Ranking nanobody mutations against a phosphatase-like domain

The chemical problem at this site was to cover greasy side chains while satisfying the polar groups right beside them. Helices presented leucine and alanine among histidine, arginine, threonine and glutamine, and the adjoining loops added more charge and hydrogen-bonding groups. The target was a beta-lactamase hydrolase-like protein phosphatase-like domain-containing protein from Alphaproteobacteria, and the binder was a nanobody (VHH). Nothing was measured: all structures and effects on binding were computed predictions.

Target sequence: MSIRQLTPEFFVAGQITPEDVPALKEHGFASLICNRPDGEEPGQPTVAEVTKAAEEIGLELVFIPVDHSSDLHEAATRTADALKHLPSPVLAYCRSGARSTTLFQAAQSIQT

Starting nanobody: QVQLVESGGGMVQPGGSLRLSCAASGFSFGYYYMSWVRRAPGKGPEWVSYISPIGGLIDYADSVKGRFTISRDNAKNTLYLQMNSLKPEDTALYYCARSLEARGLSDLDIWGQGTQVTVSS

Modelled complex:
Amino acid sequence: MSIRQLTPEFFVAGQITPEDVPALKEHGFASLICNRPDGEEPGQPTVAEVTKAAEEIGLELVFIPVDHSSDLHEAATRTADALKHLPSPVLAYCRSGARSTTLFQAAQSIQT
Amino acid sequence: QVQLVESGGGMVQPGGSLRLSCAASGFSFGYYYMSWVRRAPGKGPEWVSYISPIGGLIDYADSVKGRFTISRDNAKNTLYLQMNSLKPEDTALYYCARSLEARGLSDLDIWGQGTQVTVSS
């Protein structure tokens, strides 16, 4: 699992599994964002499976899926709103972290 | 409609330079990773370079590092490739393409028609 820091309070990663979630809490993450739609690859953990693991240990997860059909500005706006409420540090993930990085950077431009 | 249109190709001698452009329309250009991909005669596609949506992350294939420079102007919805010190092996059809991922030919969903670069004496 490769985690990249974008700010002291926001990190990105590729796909995580339900089994990764306890270690993420132990590393100090307080909340998760999933930017990956279900069903992109065979064997991909669903957002429901990761959410269940997160809820079992008190981590909040917000689902803001993005693919080529998405309104990316709307997704960035939802990200900005979620960041007002989610406890930091936040870990956002998609397949590689690229979409999560794009949405965070766009969300920062939206916040005044 | 989503569209990418390349231009700037042509014939040049070894050691020469060219600057390719890719005009984007029909989508929010500044939210996408952009790539240059090339196809040499008789070969499959080869990834050349990518640039992140705001330009903070850039990478190149080893074969072009130090010679090619990718850039973008999000205000003009345009992607660029400055190609210096061109070699005969750079001869190819050059495509621009978009993705939501940093790298990977399978992640490129919309491609331009390509612009031909020919490097010969």
């Amino acid at each position: 699992m490769s985690i990249r820091q974008l700010t002291p309070e926001f990190f990105v990663a590729g796909q995580i599994t339900p089994e990764d979630v306890p270690a993420l809490k132990e590393h100090g993450f307080a909340s998760l964002i999933c930017n990956r739609p279900d069903g992109e690859e065979p064997g991909q953990p669903t957002v429901a499976e990761v959410t269940k693991a997160a809820e079992e240990i008190g981590l909040e997860l917000v689902f803001i899926p993005v693919d080529h059909s998405s309104d990316l500005h709307e997704a960035a706006t939802r990200t900005a709103d979620a960041l007002k409420h989610l406890p930091s540090p936040v870990l956002a993930y998609c397949r590689s972290g690229a979409r999560s990085t794009t949405l965070f950077q766009a969300a920062q431009s939206i916040q005044t | 409609q989503v569209q990418l249109v390349e231009s700037g190709g042509g014939m040049v001698q070894p050691g020469g330079s060219l600057r390719l452009s890719c005009a984007a329309s029909g989508f929010s250009f500044g939210y996408y990773y952009m790539s240059w991909v090339r196809r040499a005669p008789g070969k499959g596609p080869e990834w050349v370079s990518y640039i992140s949506p705001i330009g903070g992350l850039i990478d190149y294939a080893d074969s072009v590092k130090g010679r090619f420079t990718i850039s973008r102007d999000n205000a003009k919805n345009t992607l660029y490739l400055q190609m210096n010190s061109l070699k005969p092996e750079d001869t190819a059809l050059y495509y621009c393409a978009r993705s939501l991922e940093a790298r990977g030919l399978s992640d490129l969903d919309i491609w331009g028609q390509g612009t031909q670069v020919t490097v010969s004496s």

Numbering runs sequentially along each chain, with no antibody scheme. In the starting model, Y31, Y32 and Y33 of the nanobody's CDR1 lay against the target's helices, while P53 and I54 of CDR2 met target T102 and Q105, respectively. In CDR3, L100 sat between loop and helix residues, E101 and D107 formed salt bridges with target R99 and R95, respectively, and D109 hydrogen-bonded to target H68. Each candidate was one mutation of the working design, meaning the best so far, and was compared with it.

The first candidate was L57E in CDR2, where the leucine had no steady contact with the target. Computed binding went up, and the mutation was kept. The glutamate found no lasting partner either, so the contacts did not explain the gain.

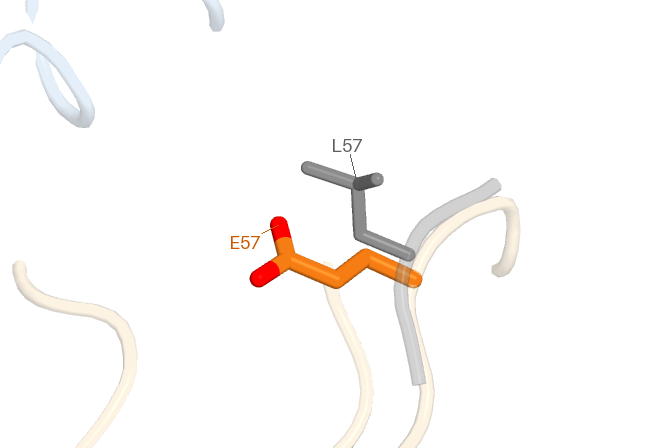
L57E, with the old side chain gray and the new one orange; target residues, blue in these close-ups, are too distant to be drawn here. Only one of the repeated predictions is pictured each time, with dashes for its possible hydrogen bonds; the text goes by what most predictions agree on, which may be fewer bonds.

Y32W enlarged a CDR1 aromatic that rested on target L72. It was predicted to improve binding and joined the working design. The tryptophan kept L72 and also reached target H68, although nanobody D109 lost its hydrogen bond to that histidine. Wider coverage by the indole probably outweighed the loss.

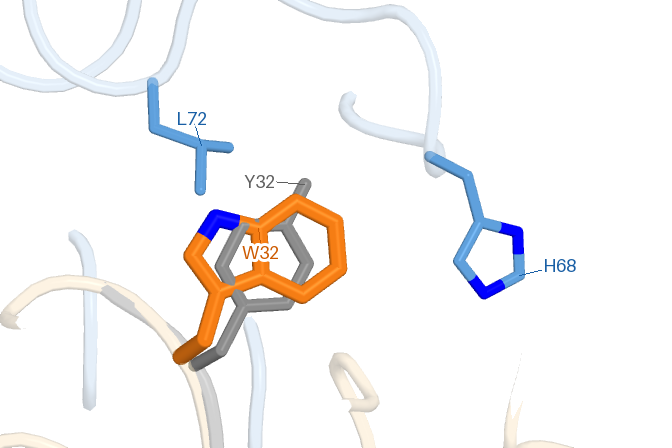
Y32W beside target H68 and L72.

Next door, Y33P replaced the tyrosine that lay against target A98. Computed binding fell sharply, and Y33 stayed. The variant could not be placed on the target with confidence. Proline removes the aromatic ring and restricts the backbone, and either effect might have unsettled CDR1.

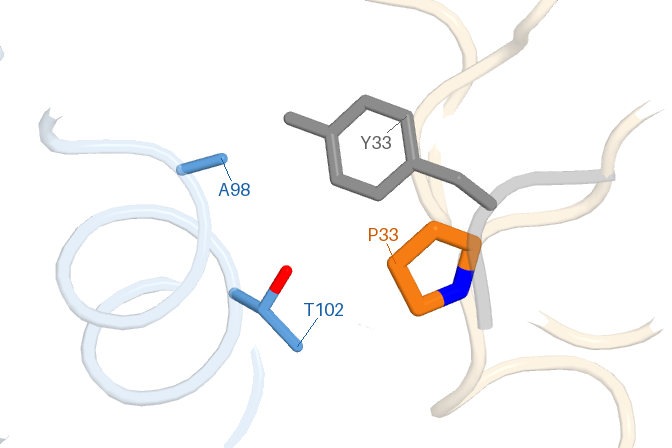
Y33P with target A98 and T102.

L100F changed the CDR3 leucine nestled among target D67, H68, L72 and R99. The prediction was a severe impairment of binding, so the leucine remained. No reliable bound arrangement emerged. Phenylalanine is also hydrophobic, which suggested that its larger, flatter shape was the difficulty.

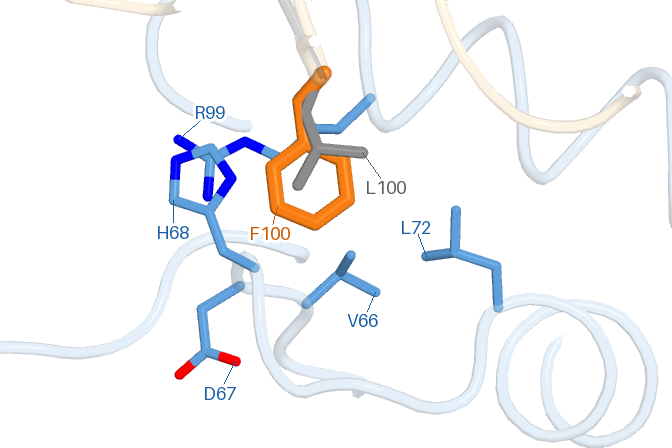
L100F among target D67, H68, L72 and R99.

In CDR1, Y31R replaced a tyrosine that touched target L72, H73 and A106 and hydrogen-bonded to H73. Computed binding dropped a long way, and the candidate was set aside. Its placement was too uncertain to read contacts from. Arginine can donate hydrogen bonds, but a flexible, charged chain was probably a poor substitute for a rigid ring on this partly nonpolar patch.

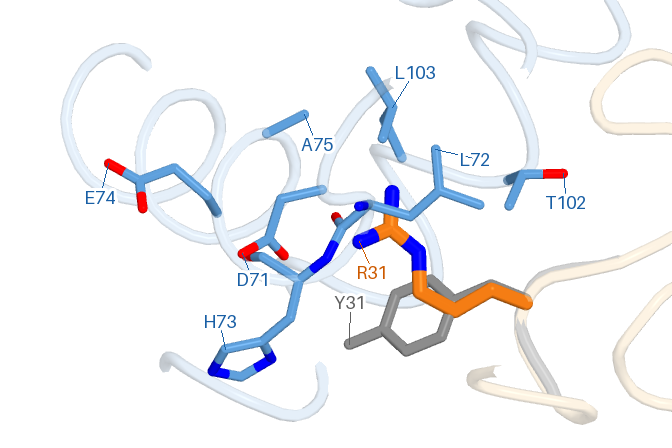
Y31R laid onto the earlier design's pose, near target L72, H73, E74 and T102.

Y31T put a small hydroxyl-bearing residue in place of the same tyrosine, with its contacts to target L72, H73 and A106. This was predicted to impair binding greatly, and Y31 was retained. The model gave no trustworthy complex. Threonine was likely too short to cover the patch or to place its hydroxyl where tyrosine's had been.

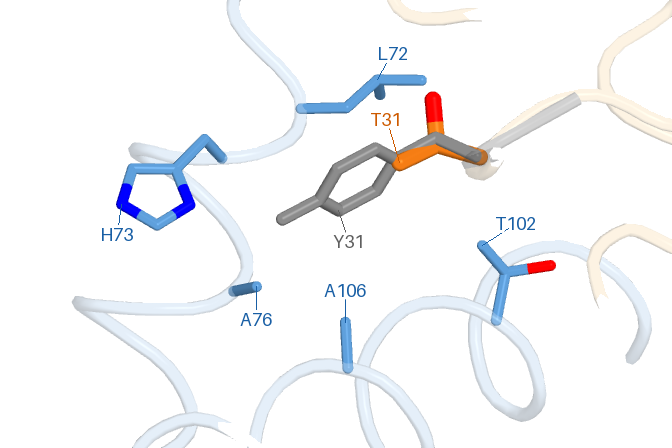
Y31T laid onto the earlier design's pose, near target L72, H73 and A106.

With L100E, an acid replaced the leucine contacting target D67, H68, L72 and R99. Computed binding went down steeply, and the mutation was discarded. No dependable pose was found. Although target R99 might seem an inviting partner, glutamate would have given up nonpolar packing and brought negative charge near target D67.

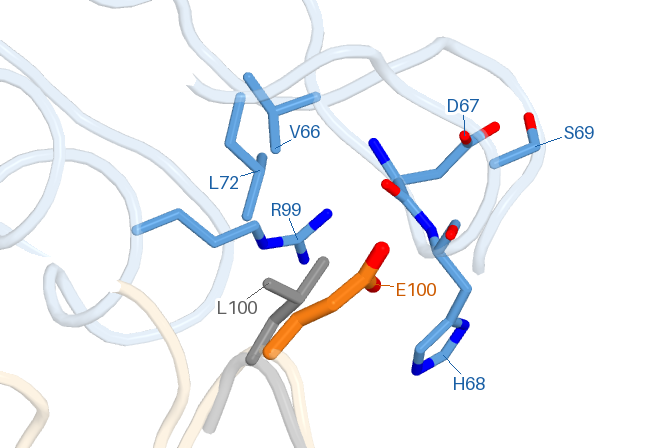
L100E laid onto the earlier design's pose, among target D67, H68, L72 and R99.

D109T altered the aspartate near the end of CDR3, which leaned on target H68. A large loss of computed binding followed, so D109 stayed. Threonine still touched H68 and even hydrogen-bonded to it, and nanobody R98 gained a hydrogen bond to the H68 backbone. Meanwhile, nanobody E101 lost a salt bridge it had by then formed with target R95. The added hydrogen bonds apparently could not replace what the aspartate provided, perhaps its charge.

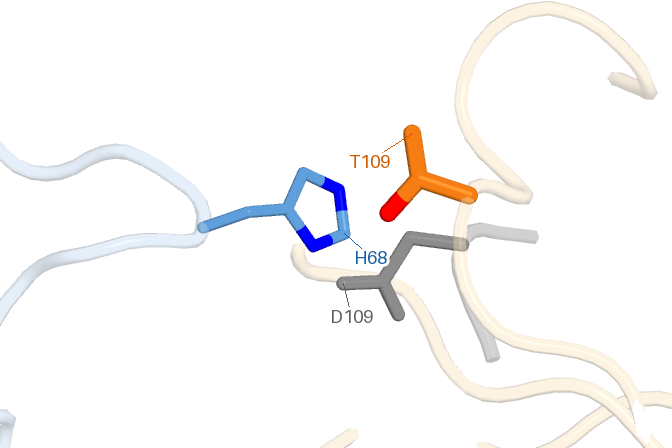
D109T next to target H68.

S28L changed a CDR1 serine that had no stable target contact. Binding was predicted to improve, and the leucine was carried forward alongside E57 and W32. It only grazed target H73. A little extra nonpolar cover at the rim may have helped, though so light a contact was a thin explanation.

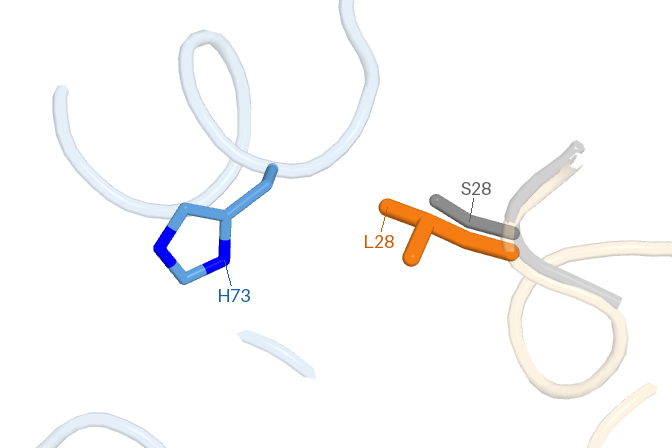
S28L near target H73.

G56D added a side chain in CDR2, where glycine had made no consistent contact with the target. Computed binding rose, and the working design took on the mutation. The aspartate hydrogen-bonded to target Q105, whose amide is a natural donor for a carboxylate. Elsewhere, nanobody D107 traded its salt bridge with target R95 for a hydrogen bond to target H68. The Q105 bond was the simplest likely reason for the gain, but the CDR3 rearrangement may have contributed.

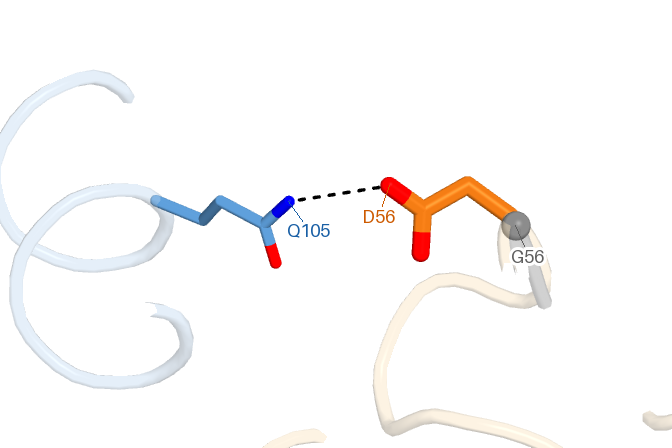
G56D with target Q105.

D109H swapped the aspartate lying against target H68 for a histidine. It was predicted to impair binding heavily and was not kept. The new ring still met H68, and nanobody L100 regained a contact with target L72 that had lapsed in the working design. These contacts did not account for the loss.

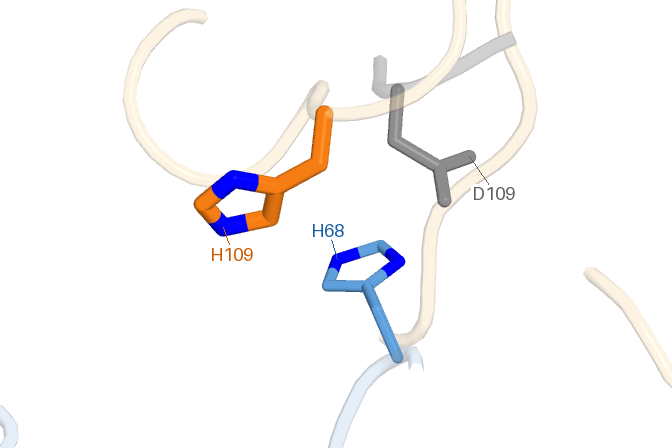
D109H beside target H68.

D109M put a flexible, nonpolar chain in place of that same aspartate beside target H68. Computed binding came out far lower, leaving the working design unchanged. Methionine only brushed H68, and the hydrogen bonds from nanobody Y31 to target H73 and from nanobody D107 to target H68 disappeared. Losses in both CDR1 and CDR3 hinted that the aspartate supported more than its own contact.

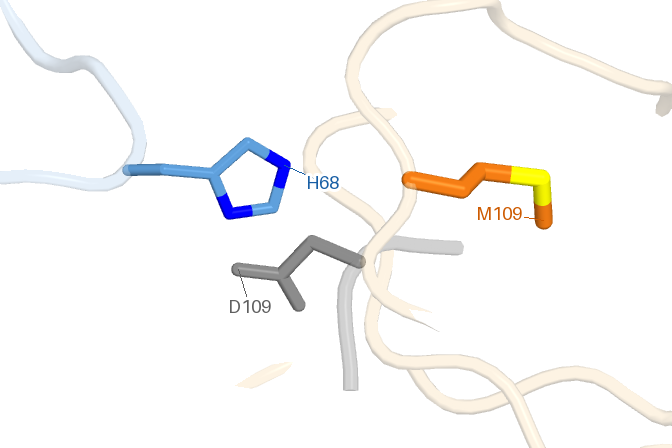
D109M with target H68.

L100W introduced the bulkiest side chain where leucine now touched target D67, H68 and R99. Predicted binding suffered badly, and leucine was retained. The model could not settle on a complex. Together with the phenylalanine and glutamate results, this suggested a snug space suited to a medium-sized aliphatic residue.

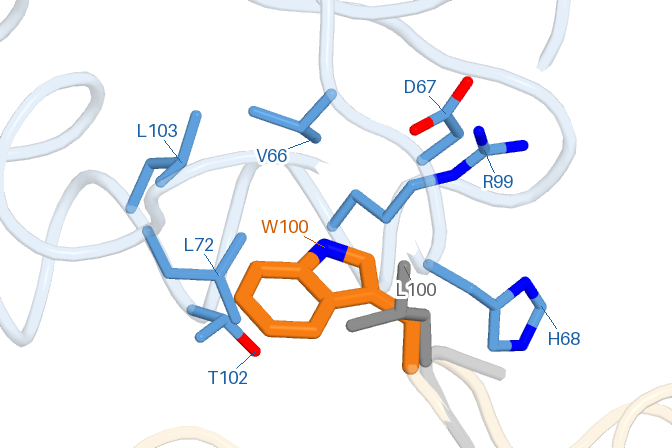
L100W laid onto the earlier design's pose, among target D67, H68, L72 and R99.

Y31F removed only the hydroxyl from the tyrosine that covered target L72, H73 and A106 and hydrogen-bonded to H73. Computed binding plunged, and the mutation was dropped. Even with the ring preserved, no convincing pose remained, which implicated the hydroxyl and its bond to H73. Given the arginine and threonine results, the position seemed to need that hydroxyl held at the end of a ring.

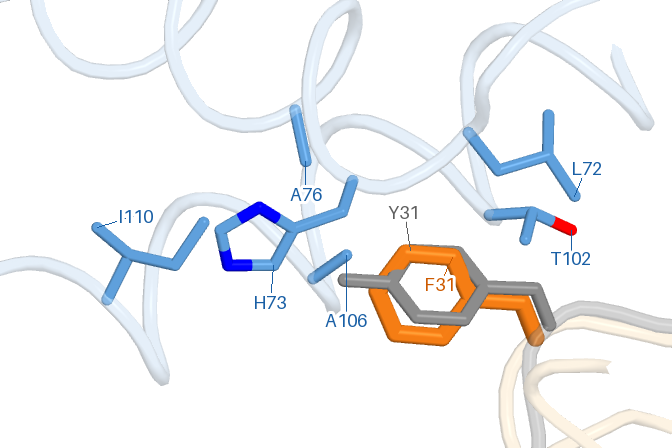
Y31F among target L72, H73, A76 and A106.

R98Y replaced the nanobody arginine at the base of CDR3, which made only glancing contact with target H68. The change was predicted to impair binding severely, so R98 stayed. The variant had no well-defined position on the target, and the arginine's slight contact did not explain why. An arginine here often braces CDR3 by pairing with an aspartate near the loop's other end, so an internal role with nanobody D109 was plausible, though unconfirmed.

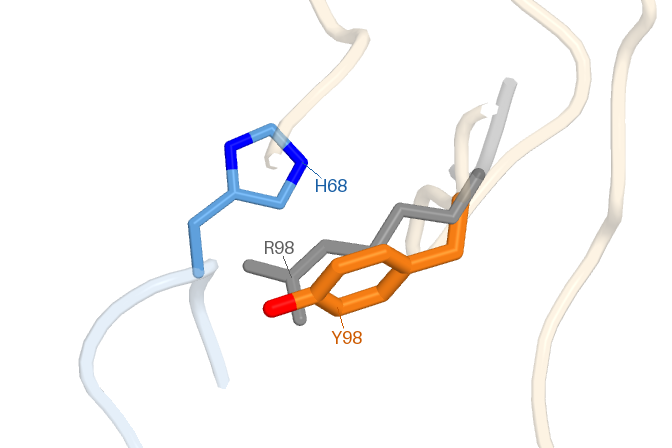
R98Y near target H68.

D109N exchanged the aspartate resting on target H68 for its neutral amide counterpart. Computed binding went far down, and the aspartate was kept. Asparagine maintained the H68 contact and nanobody L100 picked up target L72, but nanobody D107 lost its hydrogen bond to H68. Every replacement tried at position 109 removed the negative charge, and this one did so with little change in shape, making charge the likeliest common factor.

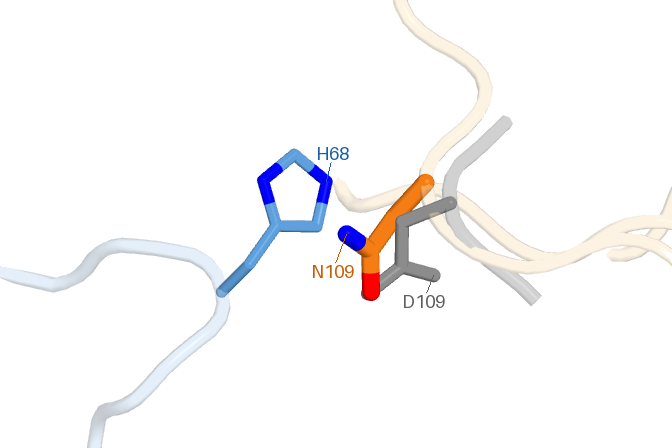
D109N alongside target H68.

The best design overall was L57E/Y32W/S28L/G56D, with a confidently modelled interface and computed binding far above that of the start.

Final nanobody: QVQLVESGGGMVQPGGSLRLSCAASGFLFGYWYMSWVRRAPGKGPEWVSYISPIGDEIDYADSVKGRFTISRDNAKNTLYLQMNSLKPEDTALYYCARSLEARGLSDLDIWGQGTQVTVSS

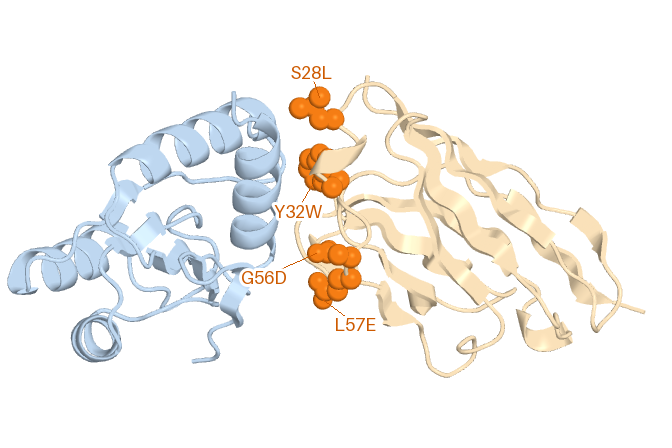
The whole final complex, with the target pale blue, the nanobody pale orange and the side chains that differ from the start as orange spheres.

For this target, the predictions favored an aromatic CDR1: tyrosine at 31 to cover target L72, H73 and A106 and hydrogen-bond to H73, tryptophan at 32 to span target H68 and L72, and tyrosine at 33 against target A98, though only proline was tried there. In CDR3 they favored leucine at 100 against target D67, H68 and R99, with arginine at 98 and aspartate at 109 preserved despite their modest contacts. Nanobody E101, paired with target R95 and R99, and D107, bonded to target H68, looked well matched but were never varied, nor were P53 and I54.

At the edges of the nanobody's interface, the predictions preferred aspartate at 56 for target Q105 and, for less clear reasons, leucine at 28 and glutamate at 57. They argued against aromatic bulk or an acid at 100, proline at 33, losing the phenol at 31, tyrosine at 98 and neutralizing 109, even when the swap looked conservative or added hydrogen bonds.